# Mutating a nanobody against a RelE/ParE family toxin

Target, a type II toxin-antitoxin system RelE/ParE family toxin from Polaromonas sp.: MAGIKPALHSPQASVDIENTIDYYLVEAPHMVEHFVDALENAIAHIQRSPGTGSPRYAVELNIPGLQFWTLANFPFSLFYMEHDDHLWVVRLVHMSRDIPPSLQAGVV

Starting nanobody, numbered sequentially along the chain: QVQLVESGGGLVQVGGSLRLSCVVSGSTIDGNLMGWYRQAPGKRREMVADIMYNGGAYYAGSVKGRFTISRDNAKKTSYLQMNNVKPEDTGVYYCRLLDPGPYWGQGTQVTVSS

Co-folded model of the target and the binder:
Amino acid sequence: MAGIKPALHSPQASVDIENTIDYYLVEAPHMVEHFVDALENAIAHIQRSPGTGSPRYAVELNIPGLQFWTLANFPFSLFYMEHDDHLWVVRLVHMSRDIPPSLQAGVV
Amino acid sequence: QVQLVESGGGLVQVGGSLRLSCVVSGSTIDGNLMGWYRQAPGKRREMVADIMYNGGAYYAGSVKGRFTISRDNAKKTSYLQMNNVKPEDTGVYYCRLLDPGPYWGQGTQVTVSS
Repeated sequence: MAGIKPALHSPQASVDIENTIDYYLVEAPHMVEHFVDALENAIAHIQRSPGTGSPRYAVELNIPGLQFWTLANFPFSLFYMEHDDHLWVVRLVHMSRDIPPSLQAGVV
Repeated sequence: QVQLVESGGGLVQVGGSLRLSCVVSGSTIDGNLMGWYRQAPGKRREMVADIMYNGGAYYAGSVKGRFTISRDNAKKTSYLQMNNVKPEDTGVYYCRLLDPGPYWGQGTQVTVSS
């Protein structure tokens, strides 16, 4: 099997995901299944092709190796870093919001 | 301040067609999910259709195949094409914006007559 790395979530990313699910549960329950599917597909993609994410914010935030991948049909991006033995999912960020200053904390 | 303004409501005969429009103003924020909800007299407000910024559309079972939602992102506008309308489609139709939001329009009346 090709060297597919497990995806691990920062505590902040886990909270981001939970908050997004809760938002849809209240406001558009019919979208929850679709969001979960898009998230799982995005995680599978970065596991298969970790180098295809955008490095757009890596220099601006001074976080070398930071990449992001946008969920299909949803305005959320997975921010992640590739480590030697795993992918580290740093945050899930809504594209219409400013990139949170706490991204630095999530990279640990 | 975000405002949503619906238009295109009115009287339509059973089996006929009507097109609703919703324009978003007062915001620089692109809404990811634009939708149409409706409320018939004595009933709860229900989802009719939602459309993602990227064009993915979702429909209530009662309107699937008859209604089509679309959007023009440059005009910040969503459209609901209502075809083959039925008496149960009568109600006030509300535009909604989500991600961000929720924001609601004030509604436009659709009345289906025989």

All structures and binding effects here are computed predictions, not experimental findings.

Mutant 1. With D50H+D99N+G101W, the complex is predicted to form far less readily than with the starting nanobody, our first reference. In the reference, binder D50 in CDR2 hydrogen-bonds to target H30. In CDR3, D99 hydrogen-bonds to target Y23 and Y24, while G101 only grazes Y23. The mutant has no reliable placement, perhaps because it loses both acids and adds a bulky ring.

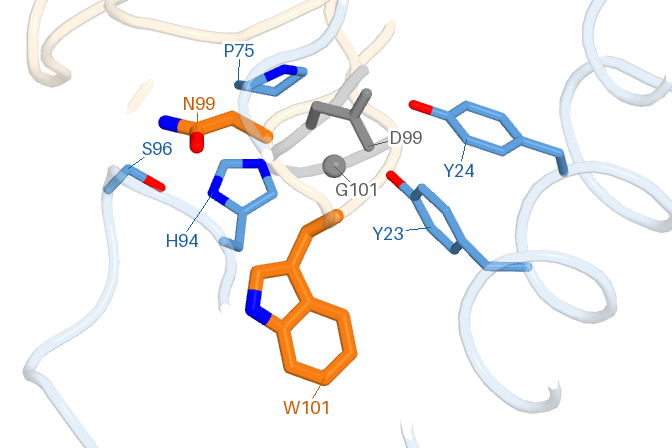
D99N and G101W overlaid on the reference pose near target Y23, Y24 and H94, with old side chains gray, new ones orange and target residues blue. Throughout, dashed lines are the polar contacts of just the one model drawn; the text counts only contacts that most of the models share.

Mutant 2. R96M+L98Y+D99L is likely a much looser binder than the reference. In CDR3, binder R96 hydrogen-bonds to the backbone of target E27, and L98 rests against target Y23, Y24 and E27. Methionine and leucine cannot reproduce the side-chain hydrogen bonds of R96 and D99, which may explain why no convincing complex emerges.

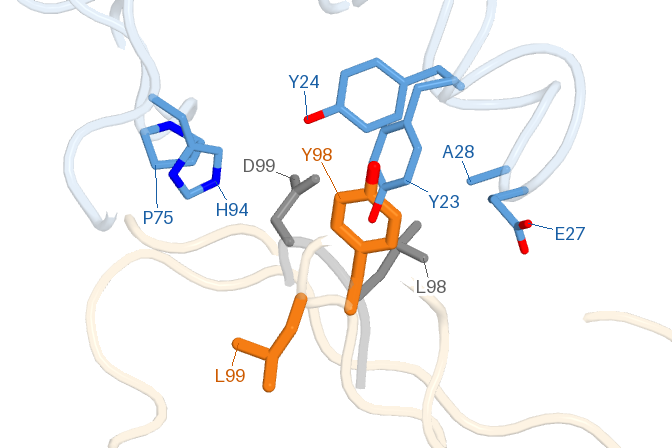
L98Y and D99L overlaid on the reference pose near target Y23, Y24 and E27.

Mutant 3. As a variant of the reference, N32E+Y58R is a weaker predicted binder. Binder N32 in CDR1 lies against target P75, and Y58 in CDR2 against target M31 and H34. Both mutations bring charge to packing contacts, a plausible mismatch, though the mutant's position is too uncertain to tell.

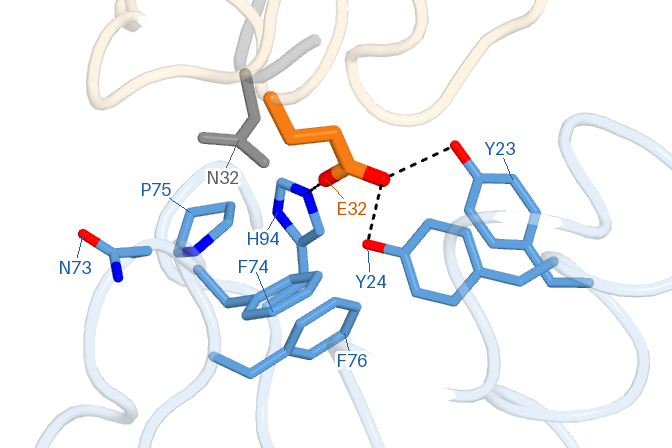
N32E near target N73, F74 and P75.

Mutant 4. For D50F+Y58F+G101R, predicted affinity is severely compromised. Phenylalanine at binder position 50 cannot keep the hydrogen bond to target H30, whereas Y58F removes only a hydroxyl and G101R adds a long, charged side chain. Without a dependable structure, their effects cannot be separated.

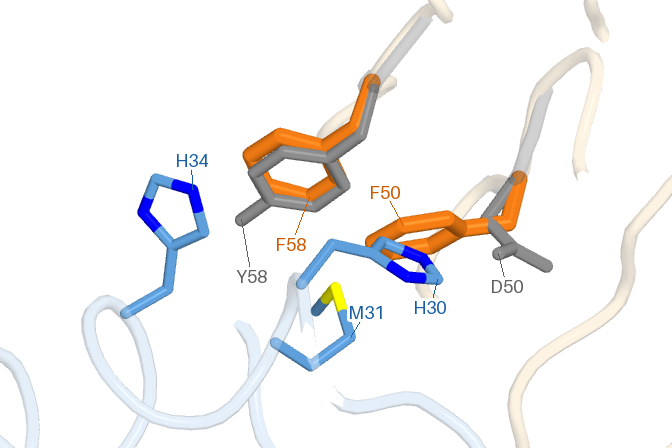
D50F and Y58F overlaid on the reference pose near target H30, M31 and H34.

Mutant 5. The L33G+Y58F nanobody is expected to bind far less tightly than the reference. Binder L33 in CDR1 and Y58 both touch target M31. The model finds no trustworthy arrangement. Glycine removes a hydrophobic side chain and loosens the backbone, so L33G is the likelier cause.

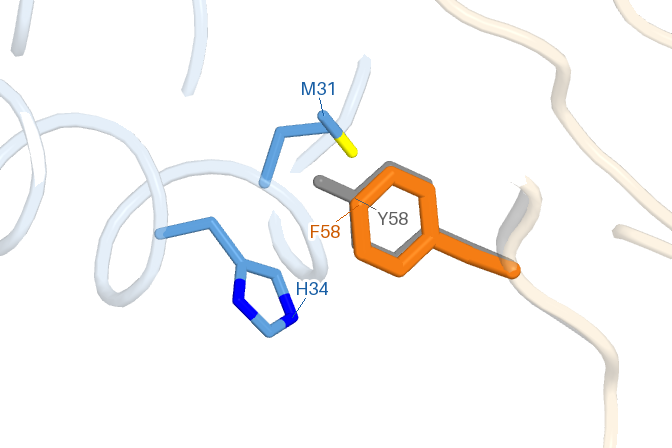
Y58F overlaid on the reference pose near target M31 and H34.

Mutant 6. D50E+R96F greatly hurts computed binding. Glutamate keeps the charge of binder D50 but may reach too far for target H30, and phenylalanine cannot donate R96's hydrogen bond to target E27. Either could explain the lack of a settled complex.

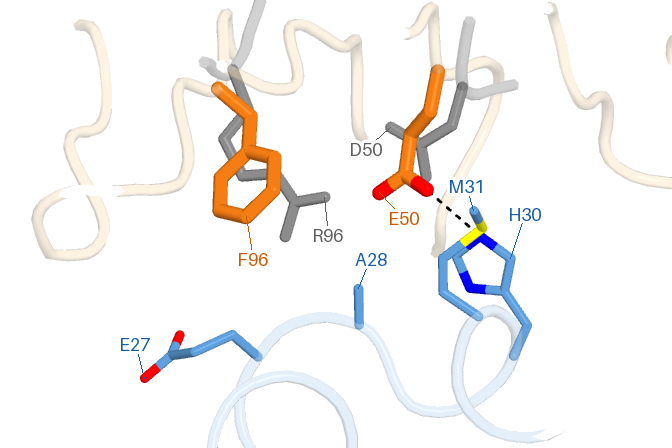
D50E and R96F near target E27, H30 and M31.

Mutant 7. With G31R+P100Y, the complex is predicted to form far more readily, and this becomes the reference. Binder G31 in CDR1 had no lasting contact. Arginine lies along target T70, N73, F74 and P75 and hydrogen-bonds to the backbone of target L71. In CDR3, P100 only brushed target Y23, whereas Y100 makes a backbone hydrogen bond to it and packs against target H94.

Elsewhere, binder D50 and Y58 gain packing against target H30, and Y58 hydrogen-bonds to target H34. Binder N32 leaves target P75, and D99 loses its bonds to target Y23. Filling two underused positions probably outweighs these losses.

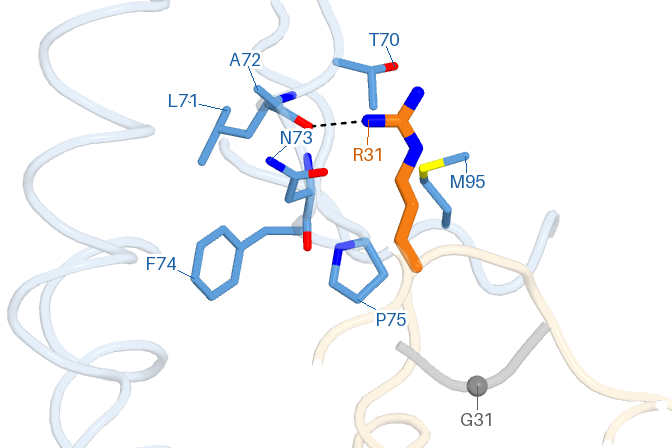
G31R near target T70, L71, N73, F74 and P75, with the old binder overlaid on the new pose.

Mutant 8. D50Q+Y58K+D99N is likely much looser than the new reference, and its placement is unresolved. Binder D99 now makes little contact, so suspicion falls on CDR2. There, glutamine removes the charge beside target H30, and lysine replaces the ring lying across target H30, M31 and H34.

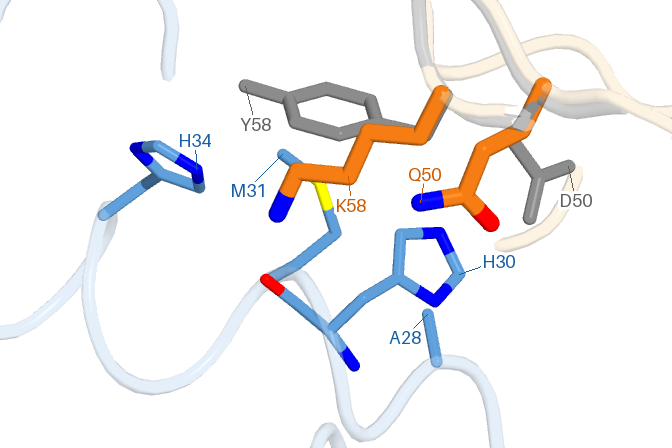
D50Q and Y58K overlaid on the reference pose near target H30, M31 and H34.

Mutant 9. Y53F+Y58F+G101R is a stronger predicted binder and becomes the reference. Binder position 53 in CDR2 makes no persistent contact before or after. F58 loses the hydrogen bond to target H34 but keeps its packing, suggesting that the ring matters more than the hydroxyl. Binder R101 and D99 gain backbone hydrogen bonds to target Y23 as Y100 loses its own, and D99 also bonds to target H94.

Y58F also appeared in mutants 4 and 5, and G101R in mutant 4. Those losses probably came from the accompanying mutations or the earlier background.

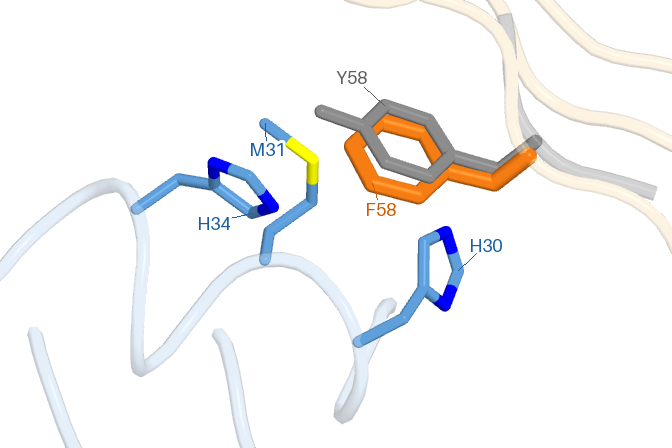
Y58F near target H30, M31 and H34.

Mutant 10. For N32L+D99T, predicted affinity is improved, and the reference takes both mutations. Binder N32 had lost steady contact, and leucine now packs against target P75, a good match for proline's nonpolar ring. T99 keeps the backbone hydrogen bond to target Y23 but drops the bond to H94, so an acid appears dispensable here. Binder Y100 gains contact with target R97, while binder I29 leaves target S96.

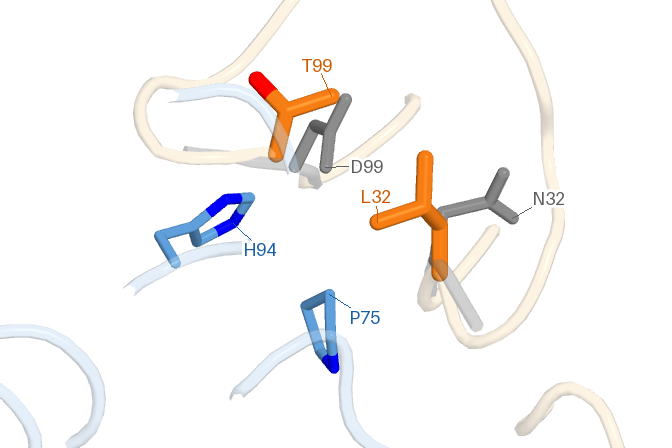
N32L and D99T near target P75 and H94.

Mutant 11. The L33I+R96V+T99V nanobody is expected to bind far less tightly than the reference. Binder R96 now has a salt bridge to target E27 as well as its hydrogen bond, and valine can supply neither. The other mutations are milder, reshaping binder 33 beside target M31 and removing a hydroxyl at 99. No credible complex is available to confirm the cause.

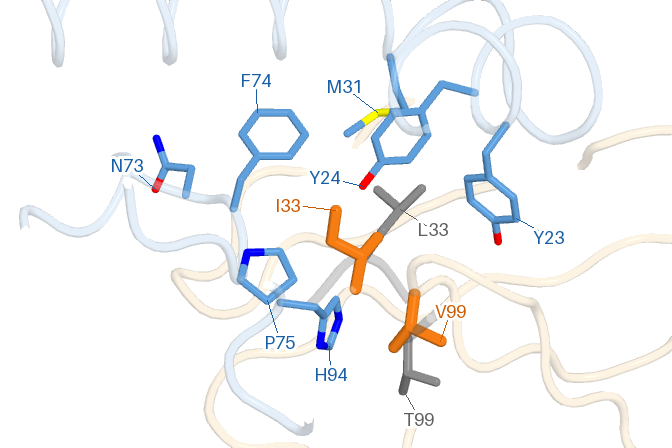
L33I and T99V near target Y23, M31 and H94.

Mutant 12. L32M+L98Y greatly hurts computed binding, leaving the nanobody's placement uncertain. Methionine preserves the nonpolar character of binder L32 beside target P75. Tyrosine at binder 98, also present in mutant 2, may be too large for leucine's place among target Y23, Y24 and E27.

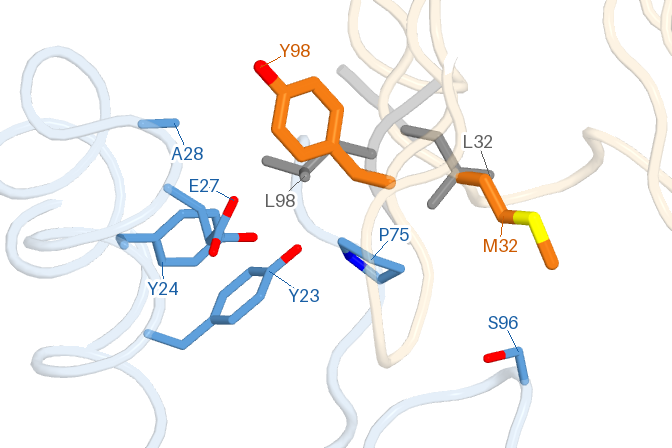
L32M and L98Y near target Y23, Y24, E27 and P75.

Mutant 13. With T99R+R101G, the complex is predicted to form far less readily. Both binder positions hydrogen-bond to target Y23 through their backbones, so the old contacts do not directly explain the loss, and no reliable new structure emerges. Crowding at 99 or extra flexibility at 101 might disturb CDR3.

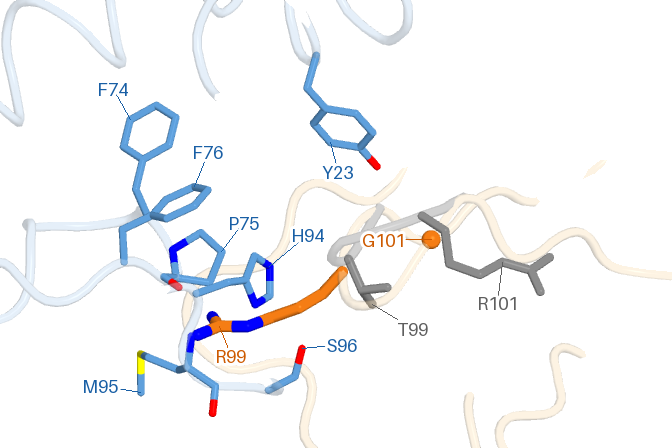
T99R and R101G overlaid on the reference pose near target Y23, P75 and H94.

Mutant 14. R31W+R96I is likely much looser than the reference, with no well-defined complex. Rigid tryptophan may be unable to follow binder R31 along target T70, N73, F74, P75 and M95 or reach the L71 backbone. Isoleucine also removes the charge facing target E27.

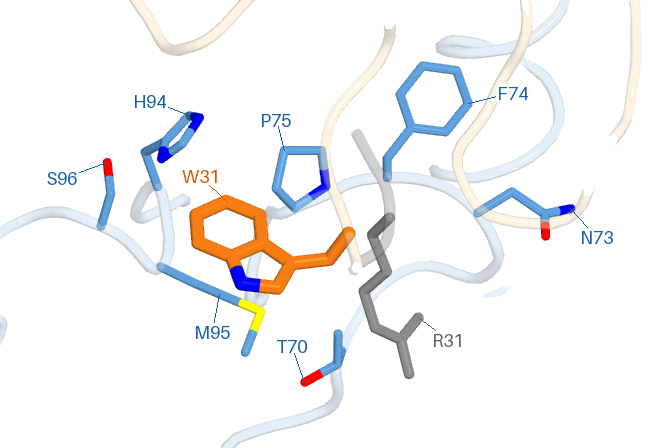
R31W near target T70, N73, F74 and P75.

Mutant 15. R31W+N54Y+F58H is a far weaker predicted binder. In the reference, binder R31 lies along the target loop around N73, N54 in CDR2 touches N73, and F58 covers target H30, M31 and H34. None of the replacements holds a lasting contact. Added bulk at 31 and 54 or a more polar ring at 58 could be responsible.

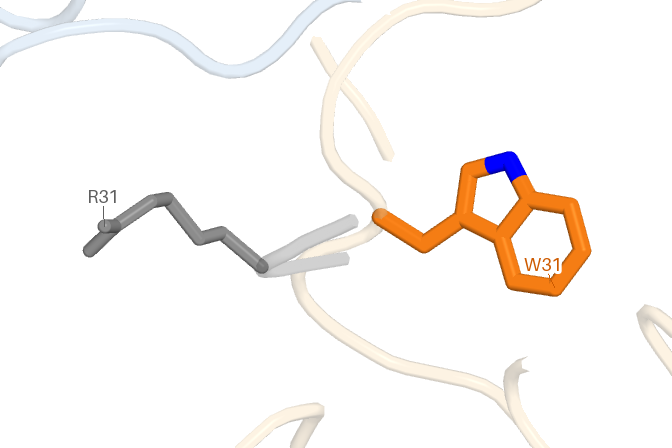
R31W with the old binder overlaid on the new pose, where no target residue is near enough to draw.

Mutant 16. For D50F+R96K, predicted affinity is severely compromised. The nanobody sits differently, with binder F50 against target I21 instead of H30, and K96 without a stable partner. Keeping a positive charge at 96 does not preserve the bonds to target E27, at least alongside D50F.

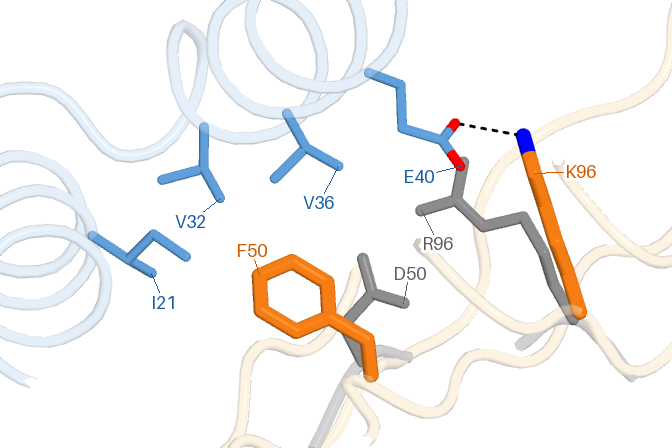
D50F and R96K, with the old binder overlaid on the new pose and target I21, V32, V36 and E40 drawn.

Mutant 17. The N54D+Y100L nanobody is expected to bind far less tightly than the reference. Yet binder D54 adds hydrogen bonds to target N73, and binder M52 gains packing there. L100 still touches target H94 and R97 but lacks Y100's backbone hydrogen bond to H94. The contacts hardly explain so large a drop, though tyrosine's broad ring may suit these neighbors better.

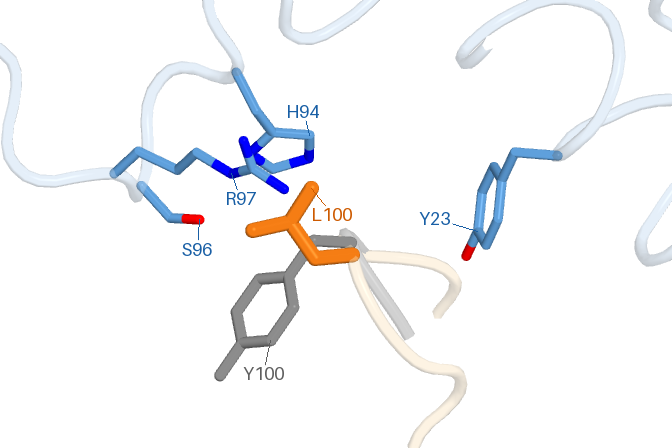
Y100L near target Y23, H94, S96 and R97.

Mutant 18. R96N+L98F+R101S greatly hurts computed binding, and no dependable structure results. Asparagine cannot make binder R96's salt bridge to target E27, phenylalanine may crowd target Y23 and Y24, and serine could alter the backbone bonded to Y23. Their separate effects are unknown.

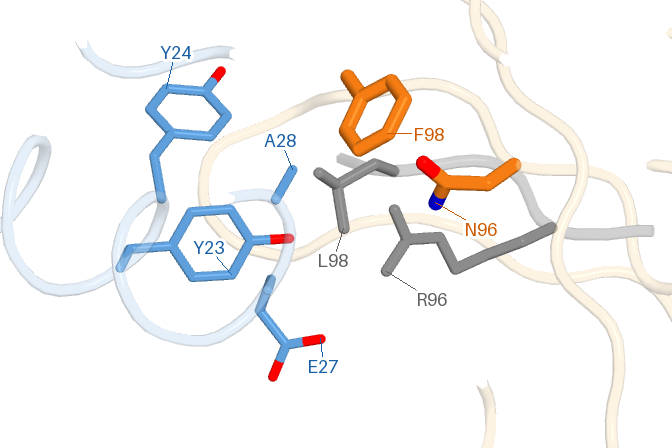
R96N and L98F near target Y23, Y24 and E27.

The best design is mutant 10, which carries G31R+N32L+Y53F+Y58F+D99T+P100Y+G101R. It has a confidently modelled interface and is predicted to bind far better than the start.

Final sequence: QVQLVESGGGLVQVGGSLRLSCVVSGSTIDRLLMGWYRQAPGKRREMVADIMFNGGAFYAGSVKGRFTISRDNAKKTSYLQMNNVKPEDTGVYYCRLLTYRPYWGQGTQVTVSS

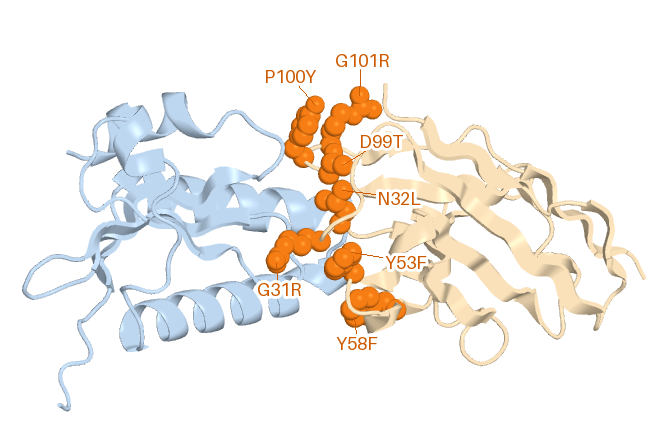
The final complex, with the target pale blue, the binder pale orange and side chains that differ from the start as orange spheres.

The predictions favor a binder that covers the target's Y23–H34 helical surface and reaches the neighboring loops. In CDR1, they favor a long, flexible hydrogen-bond donor, R31, along target T70–P75, with nonpolar L32 against target P75 and L33 against target M31. In CDR2, they favor a short acid, D50, at target H30, nonpolar M52 against target M31 and F74, and phenylalanine or tyrosine at 58 over target H30, M31 and H34. In CDR3, they favor R96 paired with target E27, compact L98 beside target Y23 and Y24, and aromatic Y100 against target H94 and R97. The backbones of binder T99 and R101 hold target Y23.

The predictions argue against replacing binder D50 or R96, even with the same charge, and against tryptophan at 31, glycine at 33, positive charge at 58 and aromatic rings at 98. Every mutant combines mutations, so these preferences are inferences rather than isolated effects.